User: My target is the ribonuclease VapC from an Omnitrophica bacterium, and my binder is an antibody Fv, numbered sequentially along each chain.

Target: MIVLDTHVLIWLALIPGNLSKTASARISEESLAISAIAFLEIGHLLRKGRLKISATLTEFVNSLIETYEIEVIPLTPEIVEISIALLPEVNADPADRIIAASAIYLNAPLVTKDKNLRKAKIVSTVW

Starting binder: VH: EVQLVESGGGLVQPGGSLRLSCAASGFTYGLYGAHWVRQAPGKGLEWVASIYAIVGLTSYADSVKGRFTISADTSKNTAYLQMNSLRAEDTAVYYCARRGPRSSGVSFGGNAGFAYWGQGTLVTVSS VL: DIQMTQSPSSLSASVGDRVTITCRASQSIIYLLAWYQQKPGKAPKLLIYSASNLQSGVPSRFSGSRSGTDFTLTISSLQPEDFATYYCQQRNKKPWTFGQGTKVEIK

The two are predicted to dock like this:
């Protein structure tokens, strides 16, 4: 299993050429997971006009979940506790910490382009 | 109401070709991946191939890579398995399968097991 | 590839017995394991998904559990209709490998 960050999920759907060769290979081979918090991030991108799609948030996300058989990781007290413990080493917004915490909870790599997460030794990353 | 019907099995000589079909009703392949699983006589189950039609993503077991091609025609709601360079060890009942519905619970997106199966079609490869 | 090792290969039991079948993964598959029942001449039937979740329409005498890479299917009180072969399948990484099967025979 691998956990996708929000941008990786968006690129998989819309701009698969933005994925690294390593990320693309792992995505084709392994079961995929996303944090439910990624839905909030996509919603904010749509509201701000930074992401434009011809479908609703629900249609877009459900299509990806169905097509790629993606596991949705809920926000649990255990994941929240891990996300809080990442401070101050992961100085990211709450959503990025929750995504990293979800990967840690599952003992699964996080697929991310984020250089700070890739340099941090607190979560296994793939790019 | 979900039904999968395989066809196209038969007797073929080594090195020959067959094309299997899986006609679906009660859902559309545009929302679900199509999967082929085979079972040699008196043997266990083996996953063969999968296609996710919307994104054109295909995957194959190593035993069939380069010889088998999975495809789908969404206008006919039918998945296909083109089998070339057939060998005696390809003799099996071939099932098409689909994952179960996405869980609406707190924890799960789309990683259900194969809840729907066709009746199977027999492929016999012998001289 | 992830190897799935089932044990036993076969067993005989009486109606009313508690039956357990074990499946071991060669590496971590987290909870991404399914159990299937197959009767002769029929397609497999999904019993359990995600290690412990009972599929809709499956009797409550079937249950699944996980300890690390060891997975167990339990039939709490064996019924005559439970004569079948049982397969586990990992769904963590392609190829999605099955165990070799466990044949359950009613005495």
């Amino acid at each position: 299993m691998i956990v996708l960050d929000t941008h990786v999920l968006i690129w998989l759907a819309l701009i698969p050429g933005n994925l690294s060769k390593t990320a693309s290979a792992r995505i084709s081979e392994e079961s995929l997971a996303i944090s439910a918090i990624a839905f909030l991030e996509i919603g904010h991108l749509l509201r701000k006009g930074r992401l434009k799609i011809s479908a609703t948030l629900t249609e877009f996300v459900n299509s990806l979940i169905e097509t790629y058989e993606i596991e949705v990781i809920p926000l649990t007290p255990e994941i929240v506790e891990i996300s809080i413990a990442l401070l101050p080493e992961v100085n990211a917004d709450p959503a990025d910490r929750i995504i990293a915490a979800s990967a840690i909870y599952l003992n699964a790599p996080l697929v991310t382009k984020d250089k700070n997460l890739r340099k941090a030794k607190i979560v296994s990353t793939v790019w | 109401e979900v039904q999968l019907v395989e066809s196209g099995g038969g007797l073929v000589q080594p090195g020959g070709s067959l094309r299997l079909s899986c006609a679906a009703s009660g859902f559309t392949y545009g929302l679900y991946g199509a999967h082929w699983v085979r079972q040699a006589p008196g043997k266990g189950l083996e996953w063969v191939a999968s296609i996710y039609a919307i994104v054109g993503l295909t995957s194959y077991a190593d035993s069939v890579k380069g010889r088998f091609t999975i495809s789908a025609d969404t206008s006919k709601n039918t998945a296909y398995l083109q089998m070339n360079s057939l060998r005696a060890e390809d003799t099996a009942v071939y099932y098409c399968a689909r994952r179960g519905p996405r869980s609406s619970g707190v924890s799960f997106g789309g990683n259900a097991g194969f809840a729907y199966w066709g009746q199977g079609t027999l492929v016999t490869v012998s001289s | 590839d992830i190897q799935m090792t089932q044990s036993p290969s076969s067993l005989s039991a009486s109606v009313g017995d508690r039956v357990t079948i074990t499946c071991r993964a060669s590496q971590s598959i987290i909870y991404l394991l399914a159990w299937y029942q197959q009767k002769p001449g029929k397609a497999p039937k999904l019993l359990i998904y995600s290690a412990s979740n009972l599929q809709s329409g499956v009797p409550s005498r079937f249950s699944g559990s996980r300890s690390g890479t060891d997975f167990t299917l339990t039939i709490s009180s064996l019924q005559p209709e439970d004569f079948a072969t049982y397969y586990c399948q990992q769904r963590n990484k392609k190829p999605w490998t099955f165990g070799q099967g466990t044949k359950v025979e009613i005495k």

What is the site like?

Expert: It is acidic, with the target's Glu66, Glu69 and Glu71 lying along a helix, loop and strand, and it extends to Met1 and the stretch from Ser28 to Ser31. All structures and outcomes here are a model's predictions, plausible but untested. Binder residues are marked heavy or light; the rest are the target's.

User: Light Arg91 forms a salt bridge with Glu69, and light Asn92 hydrogen-bonds to Met1 and Ser31. If I try light R91F and N92S, what do you anticipate?

Expert: A large predicted decline from the start, with no reliable pose. Phenylalanine cannot pair with Glu69 and serine has less reach, so either edit could be responsible.

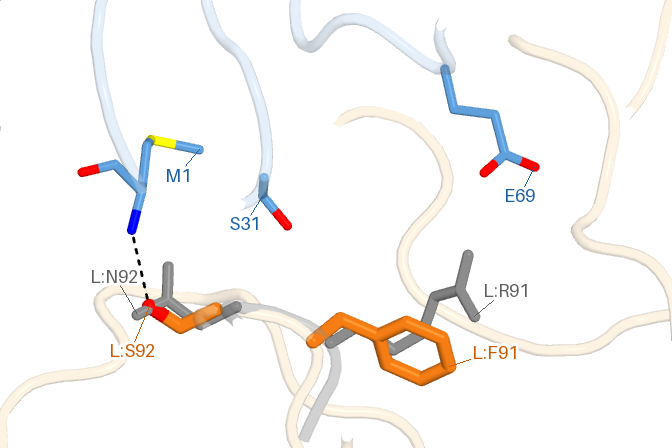
Light R91F and N92S near the target's Met1, Ser31 and Glu69, with old side chains gray, new ones orange and target residues blue. The close-ups each come from a single predicted structure, whose polar contacts are dashed; the text counts only contacts that most of the models share.

User: Heavy Ile54 has no stable contact, while heavy Arg102 lies against Ile65 and pairs with Glu66. What do heavy I54M and R102K do to binding?

Expert: Decline. The predicted loss is large, and the pose is uncertain. Lysine keeps the charge, so arginine's broad, flat tip may matter, or the methionine may interfere.

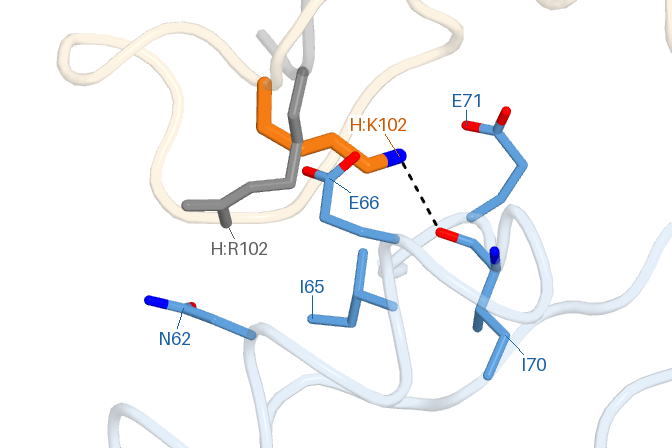
Heavy R102K near the target's Ile65 and Glu66.

User: Heavy Gly33 makes no lasting contact. Would heavy G33Y make the binder better?

Expert: Probably not; it looks far worse, and the model cannot place it dependably. This design may lack room for the ring.

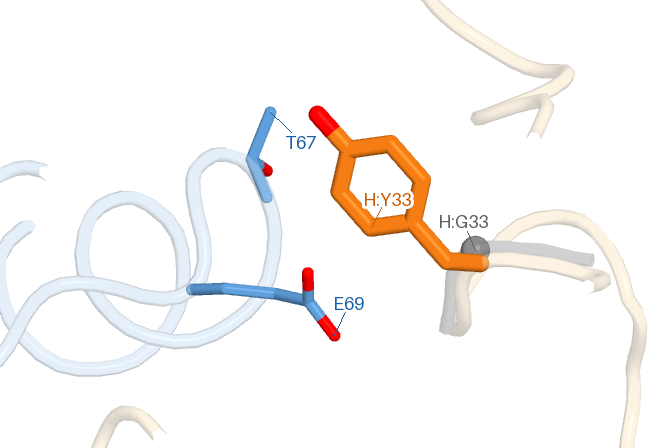
Heavy G33Y near the target's Thr67 and Glu69.

User: Heavy Arg102 meets Ile65 and Glu66, and light Tyr31 hydrogen-bonds to Glu71. What would you expect from heavy R102W with light Y31K?

Expert: A predicted decline, with no trustworthy pose. The edits give up a salt bridge and a tyrosine's hydrogen bond together, so the cost cannot be assigned.

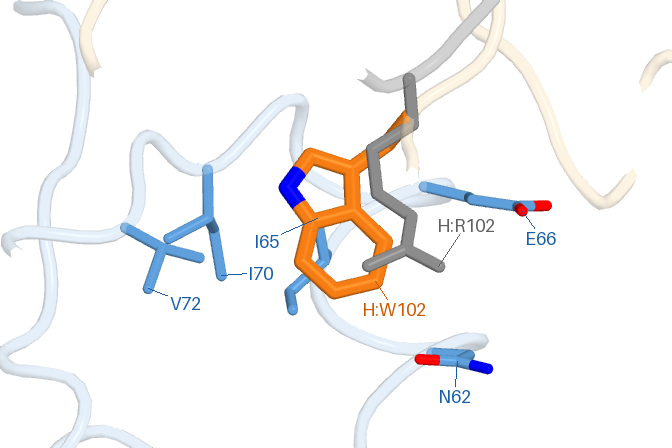
Heavy R102W near the target's Ile65, Glu66 and Val72.

User: Heavy Val106 grazes Pro74, and light Lys93 rests on Glu30. Sum up heavy V106H with light K93R: what is the effect?

Expert: Essentially none is predicted, so the start remains the running best. The histidine finds no steady partner. The arginine gains a salt bridge with Glu30 but approaches the like-charged Arg26, which may cancel the benefit.

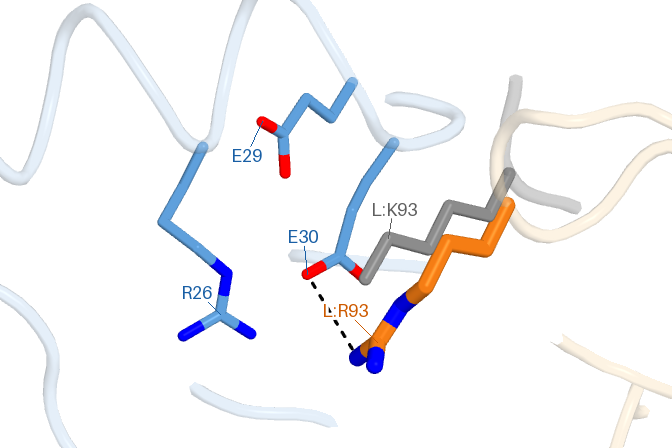
Light K93R near the target's Arg26, Glu29 and Glu30.

User: Heavy Tyr32 brushes Glu66, and light Ile30 sits against Met1. Would heavy Y32E with light I30L help?

Expert: Probably not; the prediction is far worse, without a settled pose. A new negative charge near Glu66 plausibly repels it, though leucine's different branching could also hurt.

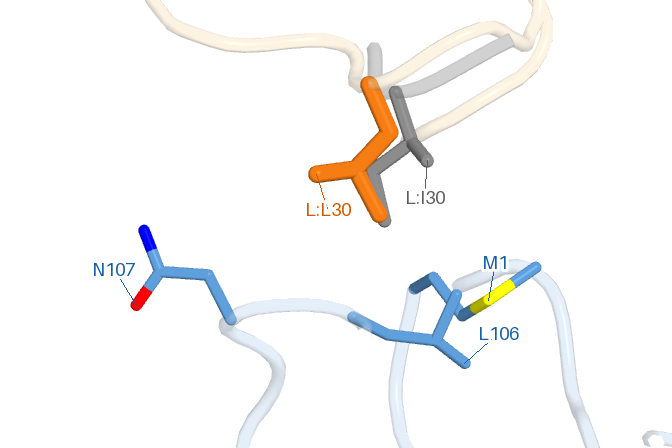
Light I30L near the target's Met1, Leu106 and Asn107.

User: Heavy Leu57 touches Ser28, and heavy Arg102 still meets Ile65 and Glu66. What do you anticipate from heavy L57M and R102Y?

Expert: A predicted improvement, making this the running best. The methionine stays on Ser28. The tyrosine gives up the salt bridge but lies against Ile65 and Val72, while its backbone hydrogen-bonds to Glu66. Nearby, heavy Phe108 gains Thr76 and Tyr105, and heavy Gly109's backbone bonds to Glu71, though heavy Arg99 loses some contact with Glu66. The ring may suit this hydrophobic patch, but the methionine could share the credit.

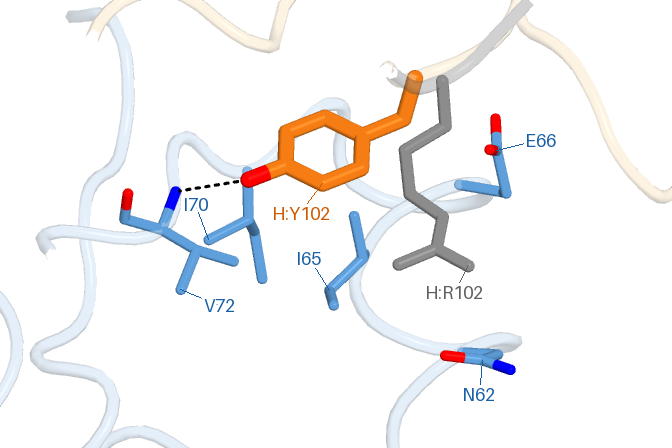
Heavy R102Y near the target's Ile65, Glu66 and Val72.

User: In that design, heavy Ser59 skims Ser28, and heavy Phe108 nestles among Ile73, Pro74, Thr76, Tyr105 and Leu106. A verdict on heavy S59A with F108S?

Expert: Decline. It is predicted to be steep, leaving the pose unresolved. Serine cannot fill the ring's largely hydrophobic seat, the likelier cause, although the alanine is not tested alone.

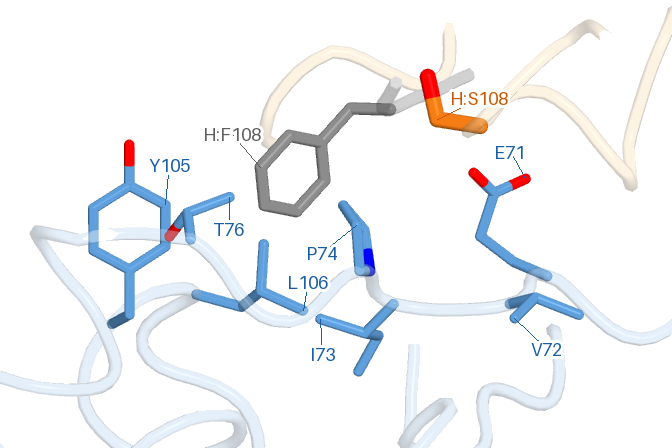
Heavy F108S, laid onto the earlier design's pose, near the target's Ile73, Pro74, Tyr105 and Leu106.

User: Heavy Tyr102 covers Ile65 and Val72, and heavy Gly109 bonds to Glu71 through its backbone. Would heavy Y102F with G109L be better?

Expert: Probably not; it looks far worse, with no dependable placement. Leucine may crowd a loop that runs close to the target, or the missing hydroxyl may matter.

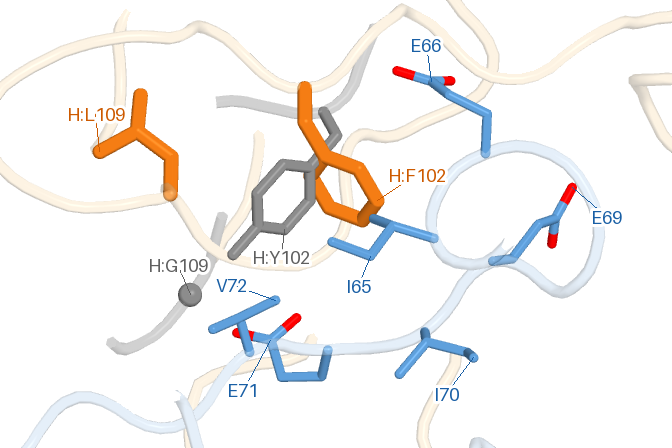
Heavy Y102F and G109L near the target's Ile65, Glu71 and Val72.

User: Heavy Tyr32 now leans on Glu66, while heavy Thr58 has no regular contact. What would you expect from heavy Y32T and T58S?

Expert: A predicted improvement, and this becomes the running best. The threonine meets Thr67, while the serine stays off the target. Glu66 gains heavy Tyr29 and a salt bridge with heavy Arg98, although Glu69 loses a hydrogen bond from heavy Tyr52 and a salt bridge from heavy Arg99. A smaller, uncharged residue may let its neighbors reach Glu66, but neither edit is isolated.

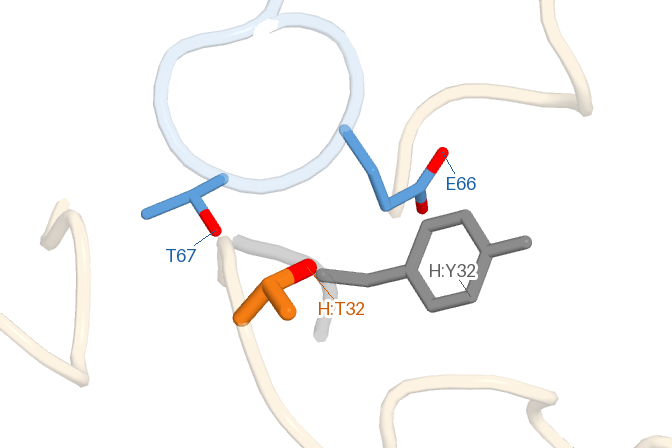
Heavy Y32T near the target's Glu66 and Thr67.

User: Heavy Phe108 rests on Pro74, Thr76 and Tyr105, and light Tyr31 bonds to Glu71. Heavy F108Y with light Y31V?

Expert: Decline. The predicted drop is large. The new tyrosine touches Pro74 and Leu106 but leaves Thr76 and Tyr105, the valine loses Glu71, and heavy Tyr102 loses a hydrogen bond to Val72's backbone. The added hydroxyl may fit poorly, and valine cannot hydrogen-bond through its side chain.

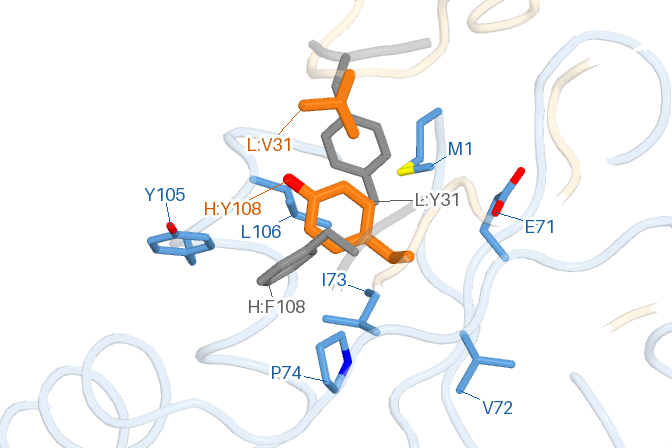
Heavy F108Y and light Y31V near the target's Glu71, Pro74, Tyr105 and Leu106.

User: Heavy Ser107 only just reaches Pro74. Would heavy S107V improve the binder?

Expert: Probably not; it looks unchanged, so the running best stands. Valine merely grazes Glu71, Val72 and Pro74, probably burying too little surface to matter.

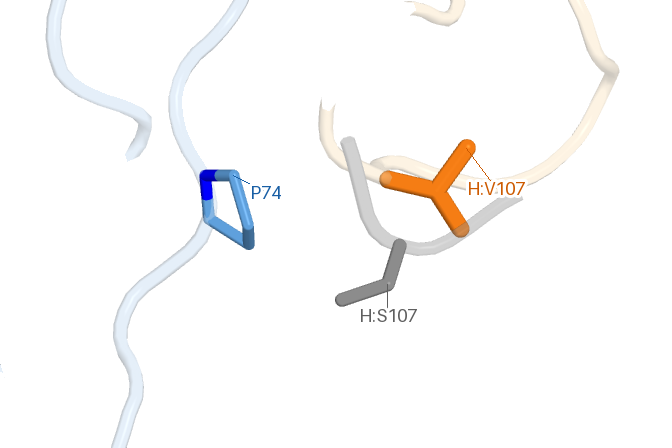
Heavy S107V near the target's Pro74.

User: Heavy Tyr102 lies on Ile65 and Val72 and hydrogen-bonds to Val72's backbone. What do you anticipate from heavy Y102G?

Expert: A large predicted decline. Glycine holds no steady contact, and heavy Phe108 slips from Thr76 and Tyr105. This lone edit suggests that the tyrosine both grips the target and steadies its own loop.

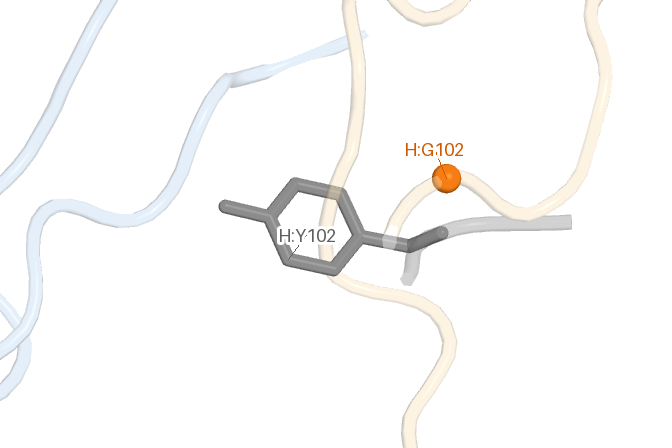
Heavy Y102G, with the old binder laid onto the new pose and no target residue near enough to draw.

User: Heavy Arg99 engages Ile65's backbone, Glu66 and Glu69, while light Asn92 bonds to the backbones of Met1 and Ser31. A verdict on heavy R99K with light N92Y?

Expert: Decline. The model predicts a severe one and finds no convincing pose. Lysine offers fewer hydrogen-bond donors than arginine, and tyrosine may be too bulky beside Met1; either could explain it.

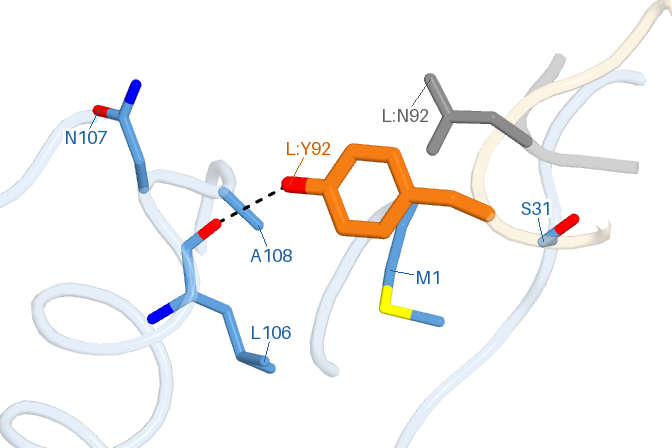
Light N92Y near the target's Met1, Ser31 and Leu106.

User: In the running best, heavy Gly33 lightly touches Glu69. Would heavy G33Y make this design better?

Expert: Probably, yes; predicted binding improves, and the edit is kept. The ring lies across Glu66, Thr67 and Glu69. Heavy Val55 gains Pro16 and heavy Met57 gains Ser24, while heavy Arg99 trades its Glu66 salt bridge for a bond to Glu69's backbone. The same edit fares far worse in the starting design, so the intervening edits, perhaps the neighboring heavy Y32T, seem to make room for it.

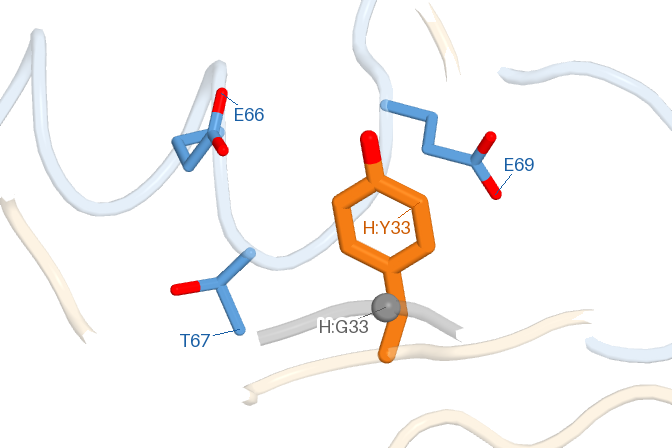
Heavy G33Y near the target's Glu66, Thr67 and Glu69.

User: Which design is best overall?

Expert: That last one, predicted to be far better than the start, with a confidently modelled interface. It carries heavy Y32T, G33Y, L57M, T58S and R102Y, and an unchanged light chain.

Final binder: VH: EVQLVESGGGLVQPGGSLRLSCAASGFTYGLTYAHWVRQAPGKGLEWVASIYAIVGMSSYADSVKGRFTISADTSKNTAYLQMNSLRAEDTAVYYCARRGPYSSGVSFGGNAGFAYWGQGTLVTVSS VL: DIQMTQSPSSLSASVGDRVTITCRASQSIIYLLAWYQQKPGKAPKLLIYSASNLQSGVPSRFSGSRSGTDFTLTISSLQPEDFATYYCQQRNKKPWTFGQGTKVEIK

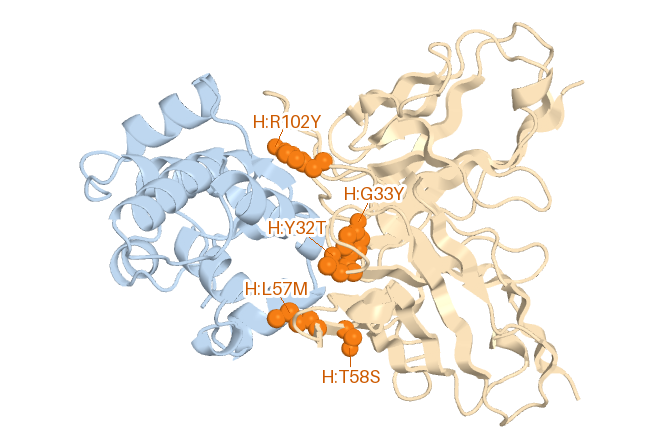
The final complex, with the target pale blue, the binder pale orange and side chains that differ from the start as orange spheres.

User: So what does this target want from a binder?

Expert: The predictions favor positive or hydrogen-bonding partners for its glutamates: heavy Arg98 for Glu66, light Arg91 and heavy His35 for Glu69, and light Tyr31 and the backbone around heavy Gly109 for Glu71. Heavy Arg99 and light Asn92 add bonds to the target's backbone.

They also favor well-fitted rings: heavy Tyr102 over Ile65 and Val72, heavy Phe108 by Pro74 and Tyr105, and heavy Tyr33 across Glu66, Thr67 and Glu69. That last ring helps only in the later design, which has small, neutral heavy Thr32 beside it. Marginal positions such as heavy 106 and 107 appear to offer little.

The predictions argue against stripping away heavy Tyr102's side chain. Less certainly, because those edits come in pairs, they discourage shrinking heavy Phe108, adding negative charge near Glu66, putting bulk at heavy Gly109 or light Asn92, and assuming that lysine can stand in for arginine.